# Reading a nanobody interface, mutant by mutant

The target is a bacterial response regulator transcription factor, or possibly one domain of it: MNVLLVDDSEILRNHLMTILAEMENVTIVGESIDTESAIRDIKKKRPDLMILDIRIPGEGGIHVLKTAKEKYPDMRVIIYTDYPYPQYQTKCIELGADYFFDKSTETEKMIDKIRQLAWETGAR

The starting binder is a nanobody (VHH) of 126 residues: QVQLQESGGGLVQAGGSLTLSCAVSGLTDGINVYGWFRQAPGKEREFVAAIDEFIDKTYYTDSVKGRFTISRDNAKNTVFLQMNSLKPEDTAVYYCAASYFIIADEISGASAYKYWGQGTQVTVSS

Predicted starting complex, target first:
Amino acid sequence: MNVLLVDDSEILRNHLMTILAEMENVTIVGESIDTESAIRDIKKKRPDLMILDIRIPGEGGIHVLKTAKEKYPDMRVIIYTDYPYPQYQTKCIELGADYFFDKSTETEKMIDKIRQLAWETGAR
Amino acid sequence: QVQLQESGGGLVQAGGSLTLSCAVSGLTDGINVYGWFRQAPGKEREFVAAIDEFIDKTYYTDSVKGRFTISRDNAKNTVFLQMNSLKPEDTAVYYCAASYFIIADEISGASAYKYWGQGTQVTVSS
């Protein structure tokens, strides 16, 4: 399962890379730190899963989500954010986000979901 | 690019009303947040009101709540500020602002807004 990380925090990306490197069937194909690089990397790398922060430099993670689901509707998108407000979750799901996790309280739930998705991709 | 042009400023007596308009043009795809800021002589630019169309929420600074209303006509691509019960302390240059996505916690910060108008003068006489 090819994974793209989209977050402007180097500390967070390094932490996730360390955790995900222990998973069989998971390959991190890139790291994007802003809107423009995320859009470019989606096209170039065609990830199966994108882990996306809604607050990133440029037009923002909402624009990245819209573009990804318009162009590549089969790409899975996890929203992973410090801003877990119910209205943002509702709007992101309406735009086609597959999952929404709070960075402060739900990291383990997100990791478990990624492990499950990687197993499902490998079983197919 | 996005261009903003304010109109509707002027001189008004205390207790009066005024409507500001902001015409929005150019490459507006992805613009979700519109705001009004004001700057009195010798003061910092301060937040007045915003509308966040991503979550359909309006925001106001405390001193204007109940007196001012922000709205938008999407068909005409125009942002409005209805100002009622005007006070001398409302005297300022009023700026329209716009941006793509702004987190709710940052909506009142001028540095969060990418596009700005030229400003329109509002003068409230006692």

The site on the target combines helix residues I62, H63, Q87, Y88, K91, C92 and L95 with loop residues I54, R55, G58, E59, Y83 and Y85. Numbering is sequential along each chain and follows no antibody scheme.

All structures and effects described here are computed predictions, plausible but never checked by measurement. Every mutation is in the binder, and each mutant is built on and compared with the current lead, which begins as the starting sequence.

## 1. F54W

How would you categorise the predicted effect of F54W: affinity-enhancing, affinity-reducing or affinity-neutral?

Affinity-reducing, by prediction. Binder F54, in CDR2, rests against target I62, Y88, K91 and L95. With tryptophan there, the complex cannot be modelled reliably. The larger ring may not fit this mostly hydrophobic patch.

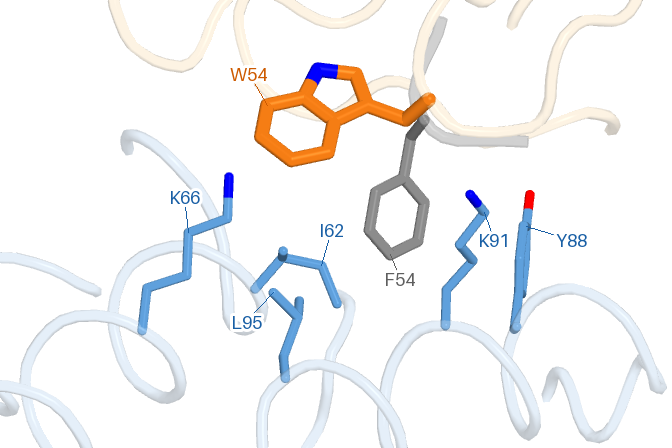
F54W is overlaid on the earlier pose near target I62, Y88, K91 and L95, with the old side chain gray, the new one orange and target residues blue. Here and below, any dashes link polar atoms that lie close in one sampled model; a bond that most other predictions lack is treated as absent in the text.

## 2. I55R+Y100L

If I55R+Y100L were adopted, would it be worth keeping for binding purposes?

No, predicted binding declines sharply. Binder I55 in CDR2 lies against target Q87 and Y88, and binder Y100 in CDR3 against target E59. The mutant adds a charge at one position and removes a ring at the other. No dependable pose emerges, and either change could be responsible.

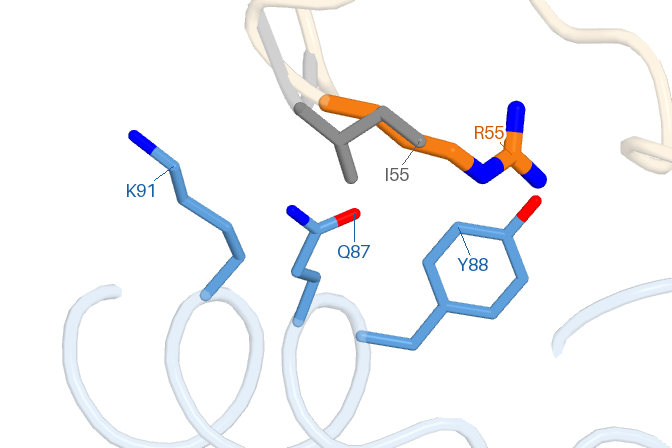
I55R is overlaid on the earlier pose beside target Q87, Y88 and K91.

## 3. Y100N

How would you classify the modelled effect of Y100N on interface affinity: enhancing, neutral or detrimental?

Strongly detrimental in the model. The binder's placement becomes uncertain once its tyrosine no longer covers target E59. Asparagine can form hydrogen bonds, but probably lacks the reach and broad face of the ring.

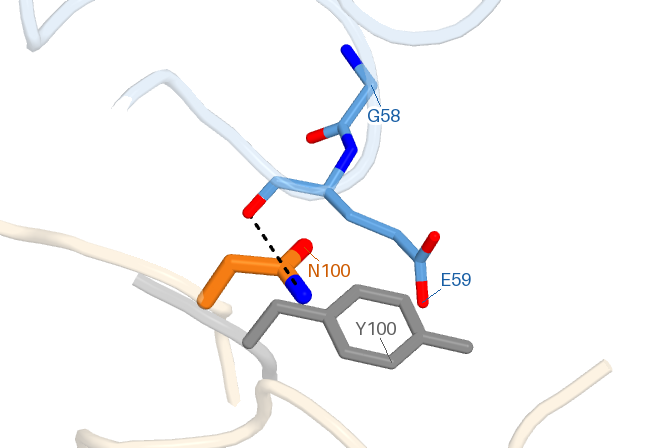
Y100N is shown with target G58 and E59.

## 4. D29Q+Y100H

Is D29Q+Y100H expected to enhance affinity, reduce it or leave it alone?

It is expected to reduce it greatly. Binder D29, in CDR1, only grazes target E59, whereas Y100 leans on it. The mutant has no trustworthy pose. Given Y100N, the smaller ring at 100 is the likelier cause, though D29Q is not tested separately.

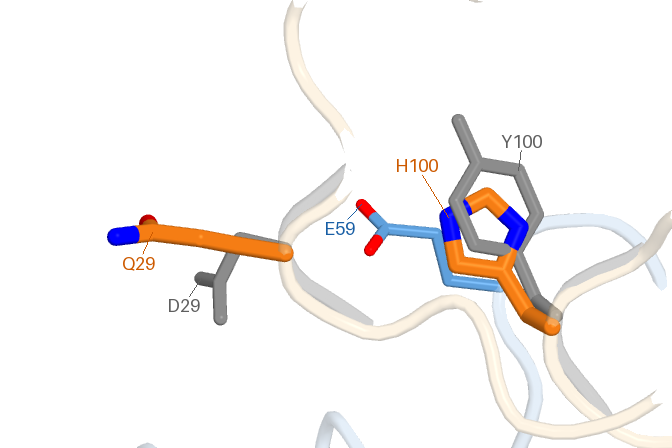
Y100H and D29Q are overlaid on the earlier pose near target E59.

## 5. F54Y+Y100H

Would F54Y+Y100H be worth keeping for the sake of binding?

No, modelled binding falls steeply. The mutant adds a hydroxyl to the binder ring facing target I62, Y88, K91 and L95, and shrinks the ring facing target E59. Its docking is unresolved, and the blame cannot be divided.

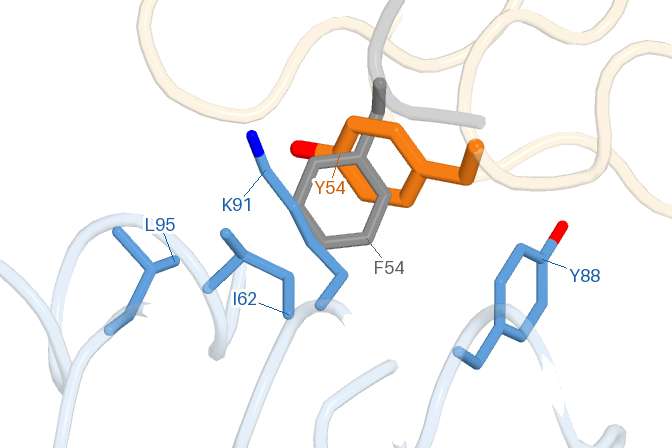
F54Y is shown among target I62, Y88, K91 and L95.

## 6. F101Q

Is the computed effect of F101Q on affinity enhancing, neutral or detrimental?

Detrimental, as computed. Binder F101, in CDR3, nestles against target I54, I62 and Y88. Glutamine gives no convincing complex, plausibly because a polar amide is a poor partner for these greasy side chains.

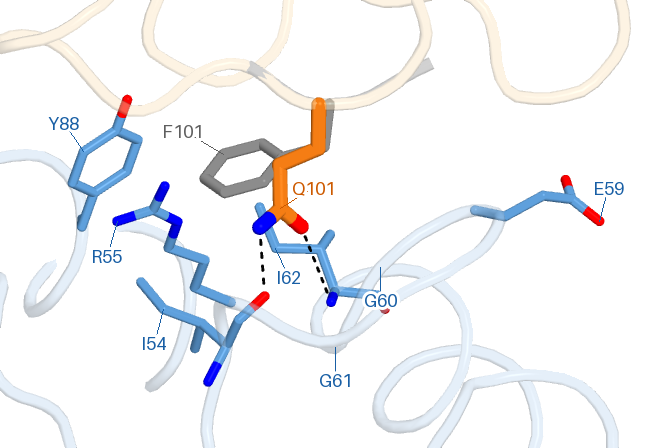
F101Q is shown with target I54, R55, I62 and Y88.

## 7. I102L+A104N

Which category fits the prediction for I102L+A104N: affinity-enhancing, affinity-reducing or affinity-neutral?

The prediction is affinity-reducing. In CDR3, binder I102 just brushes target Y88, while the backbone of A104 hydrogen-bonds to it. Asparagine could in principle keep a backbone bond, so the old contacts do not explain why the pose becomes uncertain.

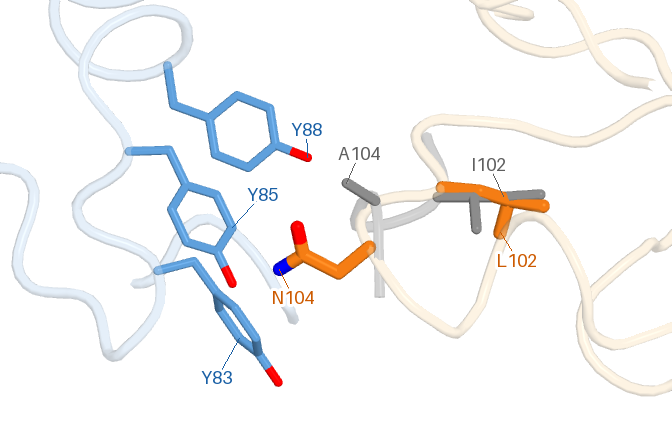
A104N and I102L are overlaid on the earlier pose near target Y83, Y85 and Y88.

## 8. Y100H+A104T

If Y100H+A104T were adopted, would binding benefit?

No, binding is predicted to decline. Histidine replaces the binder ring on target E59, and branched threonine replaces the alanine whose backbone bonds to target Y88. The model settles on no firm arrangement. The drop is smaller than in the other Y100H mutants, but that does not show that threonine helps.

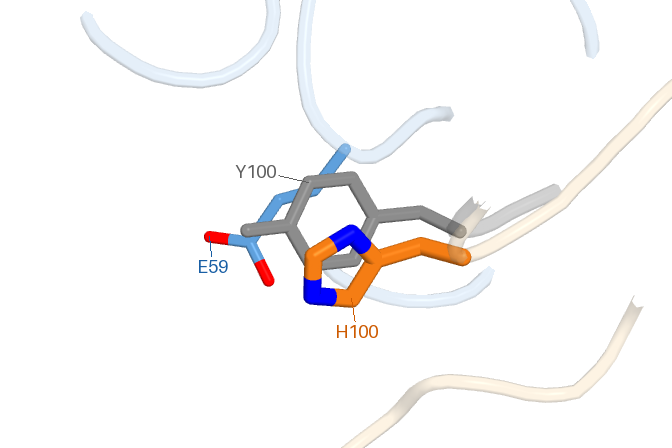
Y100H is overlaid on the earlier pose beside target E59.

## 9. F54L

How would you classify the expected effect of F54L on interface affinity?

Detrimental, according to the model, and the pose is in doubt. Leucine keeps the binder hydrophobic opposite target I62, Y88, K91 and L95, but gives up the flat ring. Together with F54W, this suggests that the patch selects for size and shape as well as greasiness.

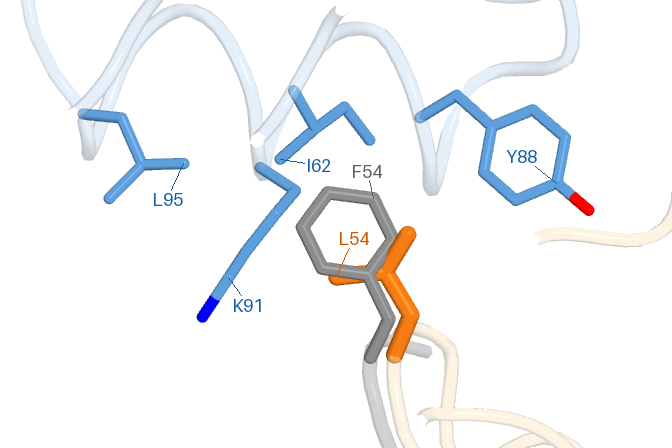
F54L is shown among target I62, Y88, K91 and L95.

## 10. D105E

Would you categorise D105E as raising, lowering or preserving predicted affinity?

It lowers predicted affinity. Binder D105, in CDR3, hydrogen-bonds to target Y85. Glutamate carries the same charge one carbon farther out, yet yields no reliable pose. The bond may depend on the shorter reach of aspartate. The starting sequence is still the current lead.

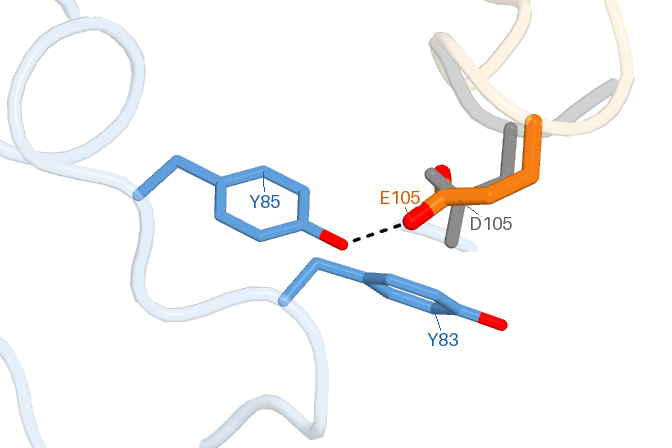
D105E is shown with target Y83 and Y85.

## 11. A104M

If A104M were adopted, would it be worth keeping for binding purposes?

Yes, predicted binding improves. Binder A104 offers only its backbone hydrogen bond to target Y88. Methionine keeps that bond and also lies against target Y85, Q87 and Y88. Its long, flexible, nonpolar chain probably covers surface that alanine leaves bare. This mutant becomes the current lead.

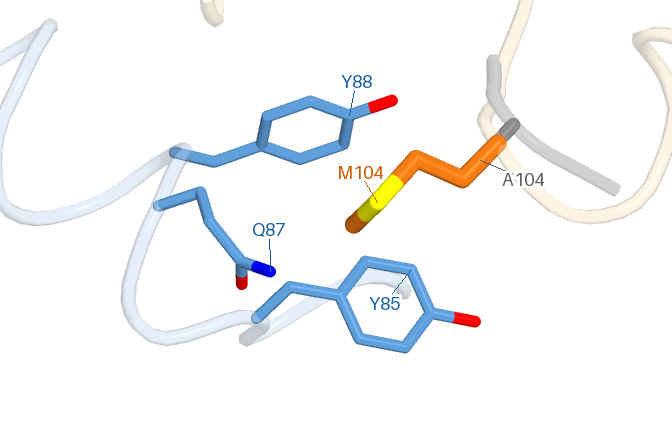
A104M is shown with target Y85, Q87 and Y88.

## 12. F101W

Is the modelled effect of F101W on interface affinity enhancing, neutral or detrimental?

Detrimental in the model. The tryptophan retains the phenylalanine's contacts with target I54, I62 and Y88 and also reaches target R55. Binder D105 gains packing on target Y85, but binder I103 loses its contact with R55. The larger ring may displace its neighbour, so added contacts need not mean a better fit.

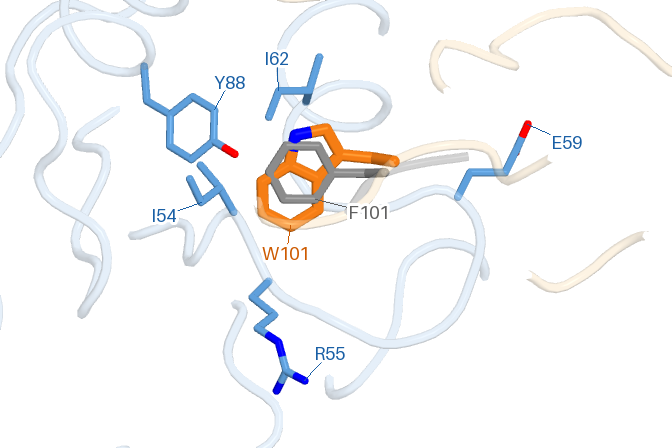
F101W is shown with target I54, R55, I62 and Y88.

## 13. G30N+F54W

How would you categorise the computed effect of G30N+F54W on affinity?

Strongly affinity-reducing, as computed. Binder G30, in CDR1, has no lasting contact with the target, while F54 sits on the patch around target I62 and Y88. The mutant cannot be placed with confidence. F54W was unfavourable alone, making it the natural suspect, and the part played by G30N is unclear.

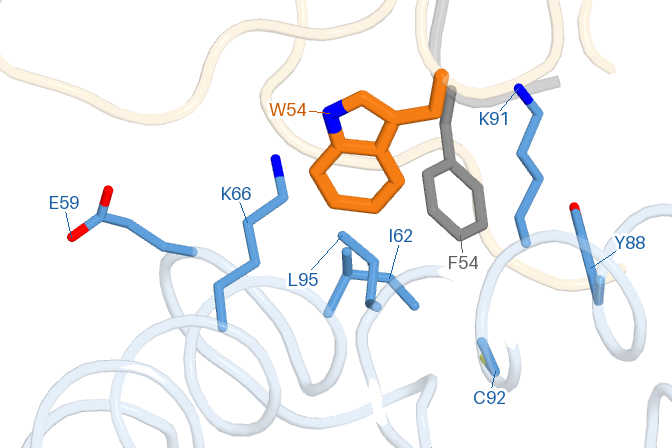
F54W is overlaid on the earlier pose near target I62, Y88, K91 and L95.

## 14. G30N+A112E

Would G30N+A112E be worth adopting for binding purposes?

Yes, modelled binding improves. Neither binder G30 nor A112, in CDR3, touches the target consistently. N30 now packs against and hydrogen-bonds to target E59 and H63, and E112 forms a salt bridge with target R55. Binder I103 loses its contact with target Y88.

An amide suits the polar E59 and H63, and a carboxylate complements arginine, so both mutations may contribute, though neither is tested alone. The current lead now carries G30N+A104M+A112E.

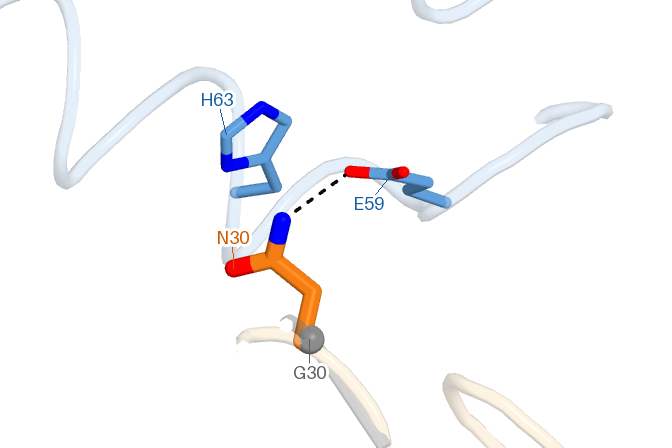
G30N is shown with target E59 and H63.

## 15. F54Y+D105T

How would you classify the predicted effect of F54Y+D105T: enhancing, neutral or detrimental?

Highly detrimental, by prediction. In the current lead, binder F54 contacts target I62, Y88 and K91, but tyrosine keeps only I62. Binder T105 touches target Y85 without the hydrogen bond that aspartate makes.

Elsewhere, binder N30 lets go of target H63 and binder D56 loses its salt bridge with target K91, although binder I103 regains target Y88. Such scattered changes suggest that the binder shifts, and either mutation could be the cause.

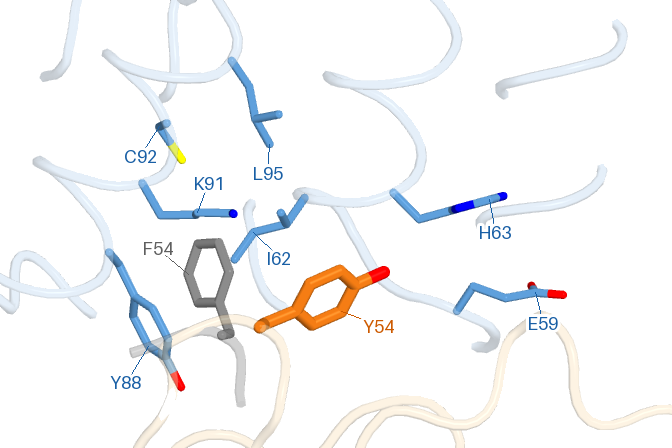
F54Y is shown with target I62, H63, Y88 and K91.

## 16. Y100K+F101I

Is Y100K+F101I expected to be affinity-enhancing, affinity-reducing or affinity-neutral?

It is expected to be severely affinity-reducing. The binder gives up neighbouring rings, one on target E59 and the other on target I54, I62 and Y88. Lysine might seem a good partner for E59, but no credible pose appears. Losing ring packing would fit the earlier results at both positions.

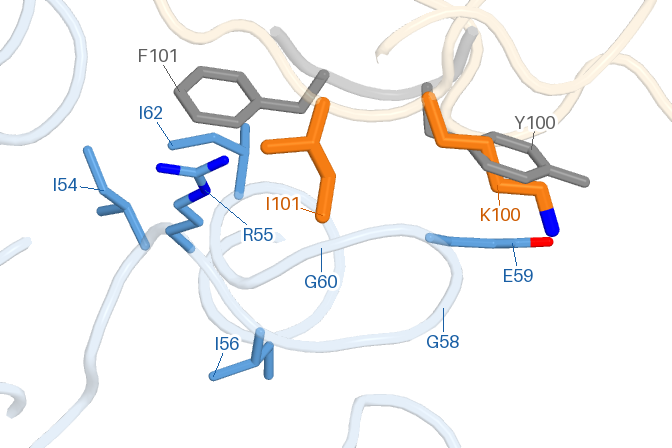
F101I and Y100K are overlaid on the earlier pose near target I54, E59 and I62.

## 17. I103Y+D105W

If I103Y+D105W were adopted, would it earn its place in terms of binding?

No, computed binding drops sharply. Binder I103, in CDR3, rests on target R55 and Y83. Tyrosine keeps these, adds target Y88 and hydrogen-bonds to target T81. Binder W105 spreads over target Y83, Y85 and Y88, but gives up the hydrogen bond to Y85.

The contacts alone do not explain so large a decline. The lost bond or crowding by the bulky rings may contribute.

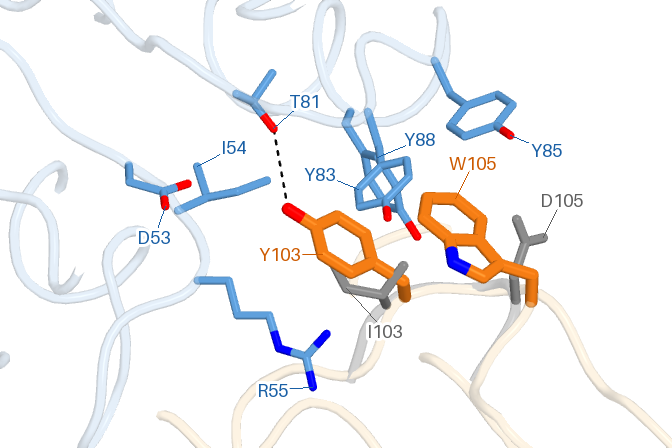
I103Y and D105W are shown with target R55, T81, Y83, Y85 and Y88.

## 18. F54Y+F101L

Is the expected effect of F54Y+F101L on interface affinity enhancing, neutral or detrimental?

Very detrimental in the model, with no well-defined pose. Binder F54 and F101 both press on target I62 and Y88. Adding a hydroxyl to one and removing the ring from the other probably disturbs this shared hydrophobic core, though their separate effects are unknown.

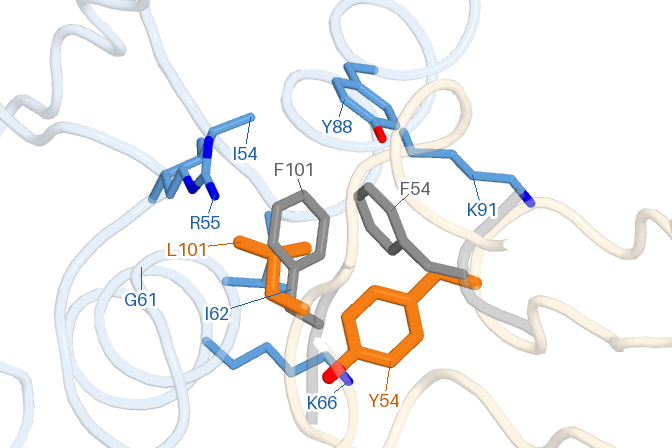
F54Y and F101L are overlaid on the earlier pose near target I54, I62, Y88 and K91.

## What this target wants from a binder

The best design overall is G30N+A104M+A112E, which is predicted to bind far better than the start and has a confidently modelled interface.

Its sequence is: QVQLQESGGGLVQAGGSLTLSCAVSGLTDNINVYGWFRQAPGKEREFVAAIDEFIDKTYYTDSVKGRFTISRDNAKNTVFLQMNSLKPEDTAVYYCAASYFIIMDEISGASEYKYWGQGTQVTVSS

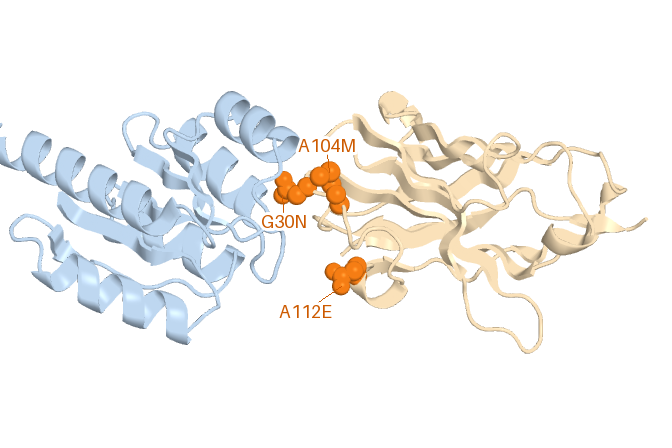
The whole final complex is shown with the target pale blue, the binder pale orange and the side chains that differ from the start as orange spheres.

The predictions favour keeping the binder's aromatic core: F54 on target I62, Y88 and K91, F101 on target I54, I62 and Y88, and Y100 on target E59. Nonpolar side chains extend it, with binder I55 on target Q87 and Y88, and binder I103 on target R55 and Y83. At binder position 104, flexible methionine is favoured, adding packing on target Y85, Q87 and Y88 while keeping the backbone hydrogen bond.

Around that core, the predictions favour matched polar partners. Binder N30 meets target E59 and H63, and the short binder D105 bonds to target Y85. Acidic side chains face the target's positive charges, with binder D56 at K91 and binder E106 and E112 at R55.

They disfavour enlarging or shrinking the rings at binder positions 54 and 101, replacing Y100 or D105, and placing bulky aromatics at 103 and 105 together. The predicted gains come from positions where a glycine or alanine leaves nearby target surface unused.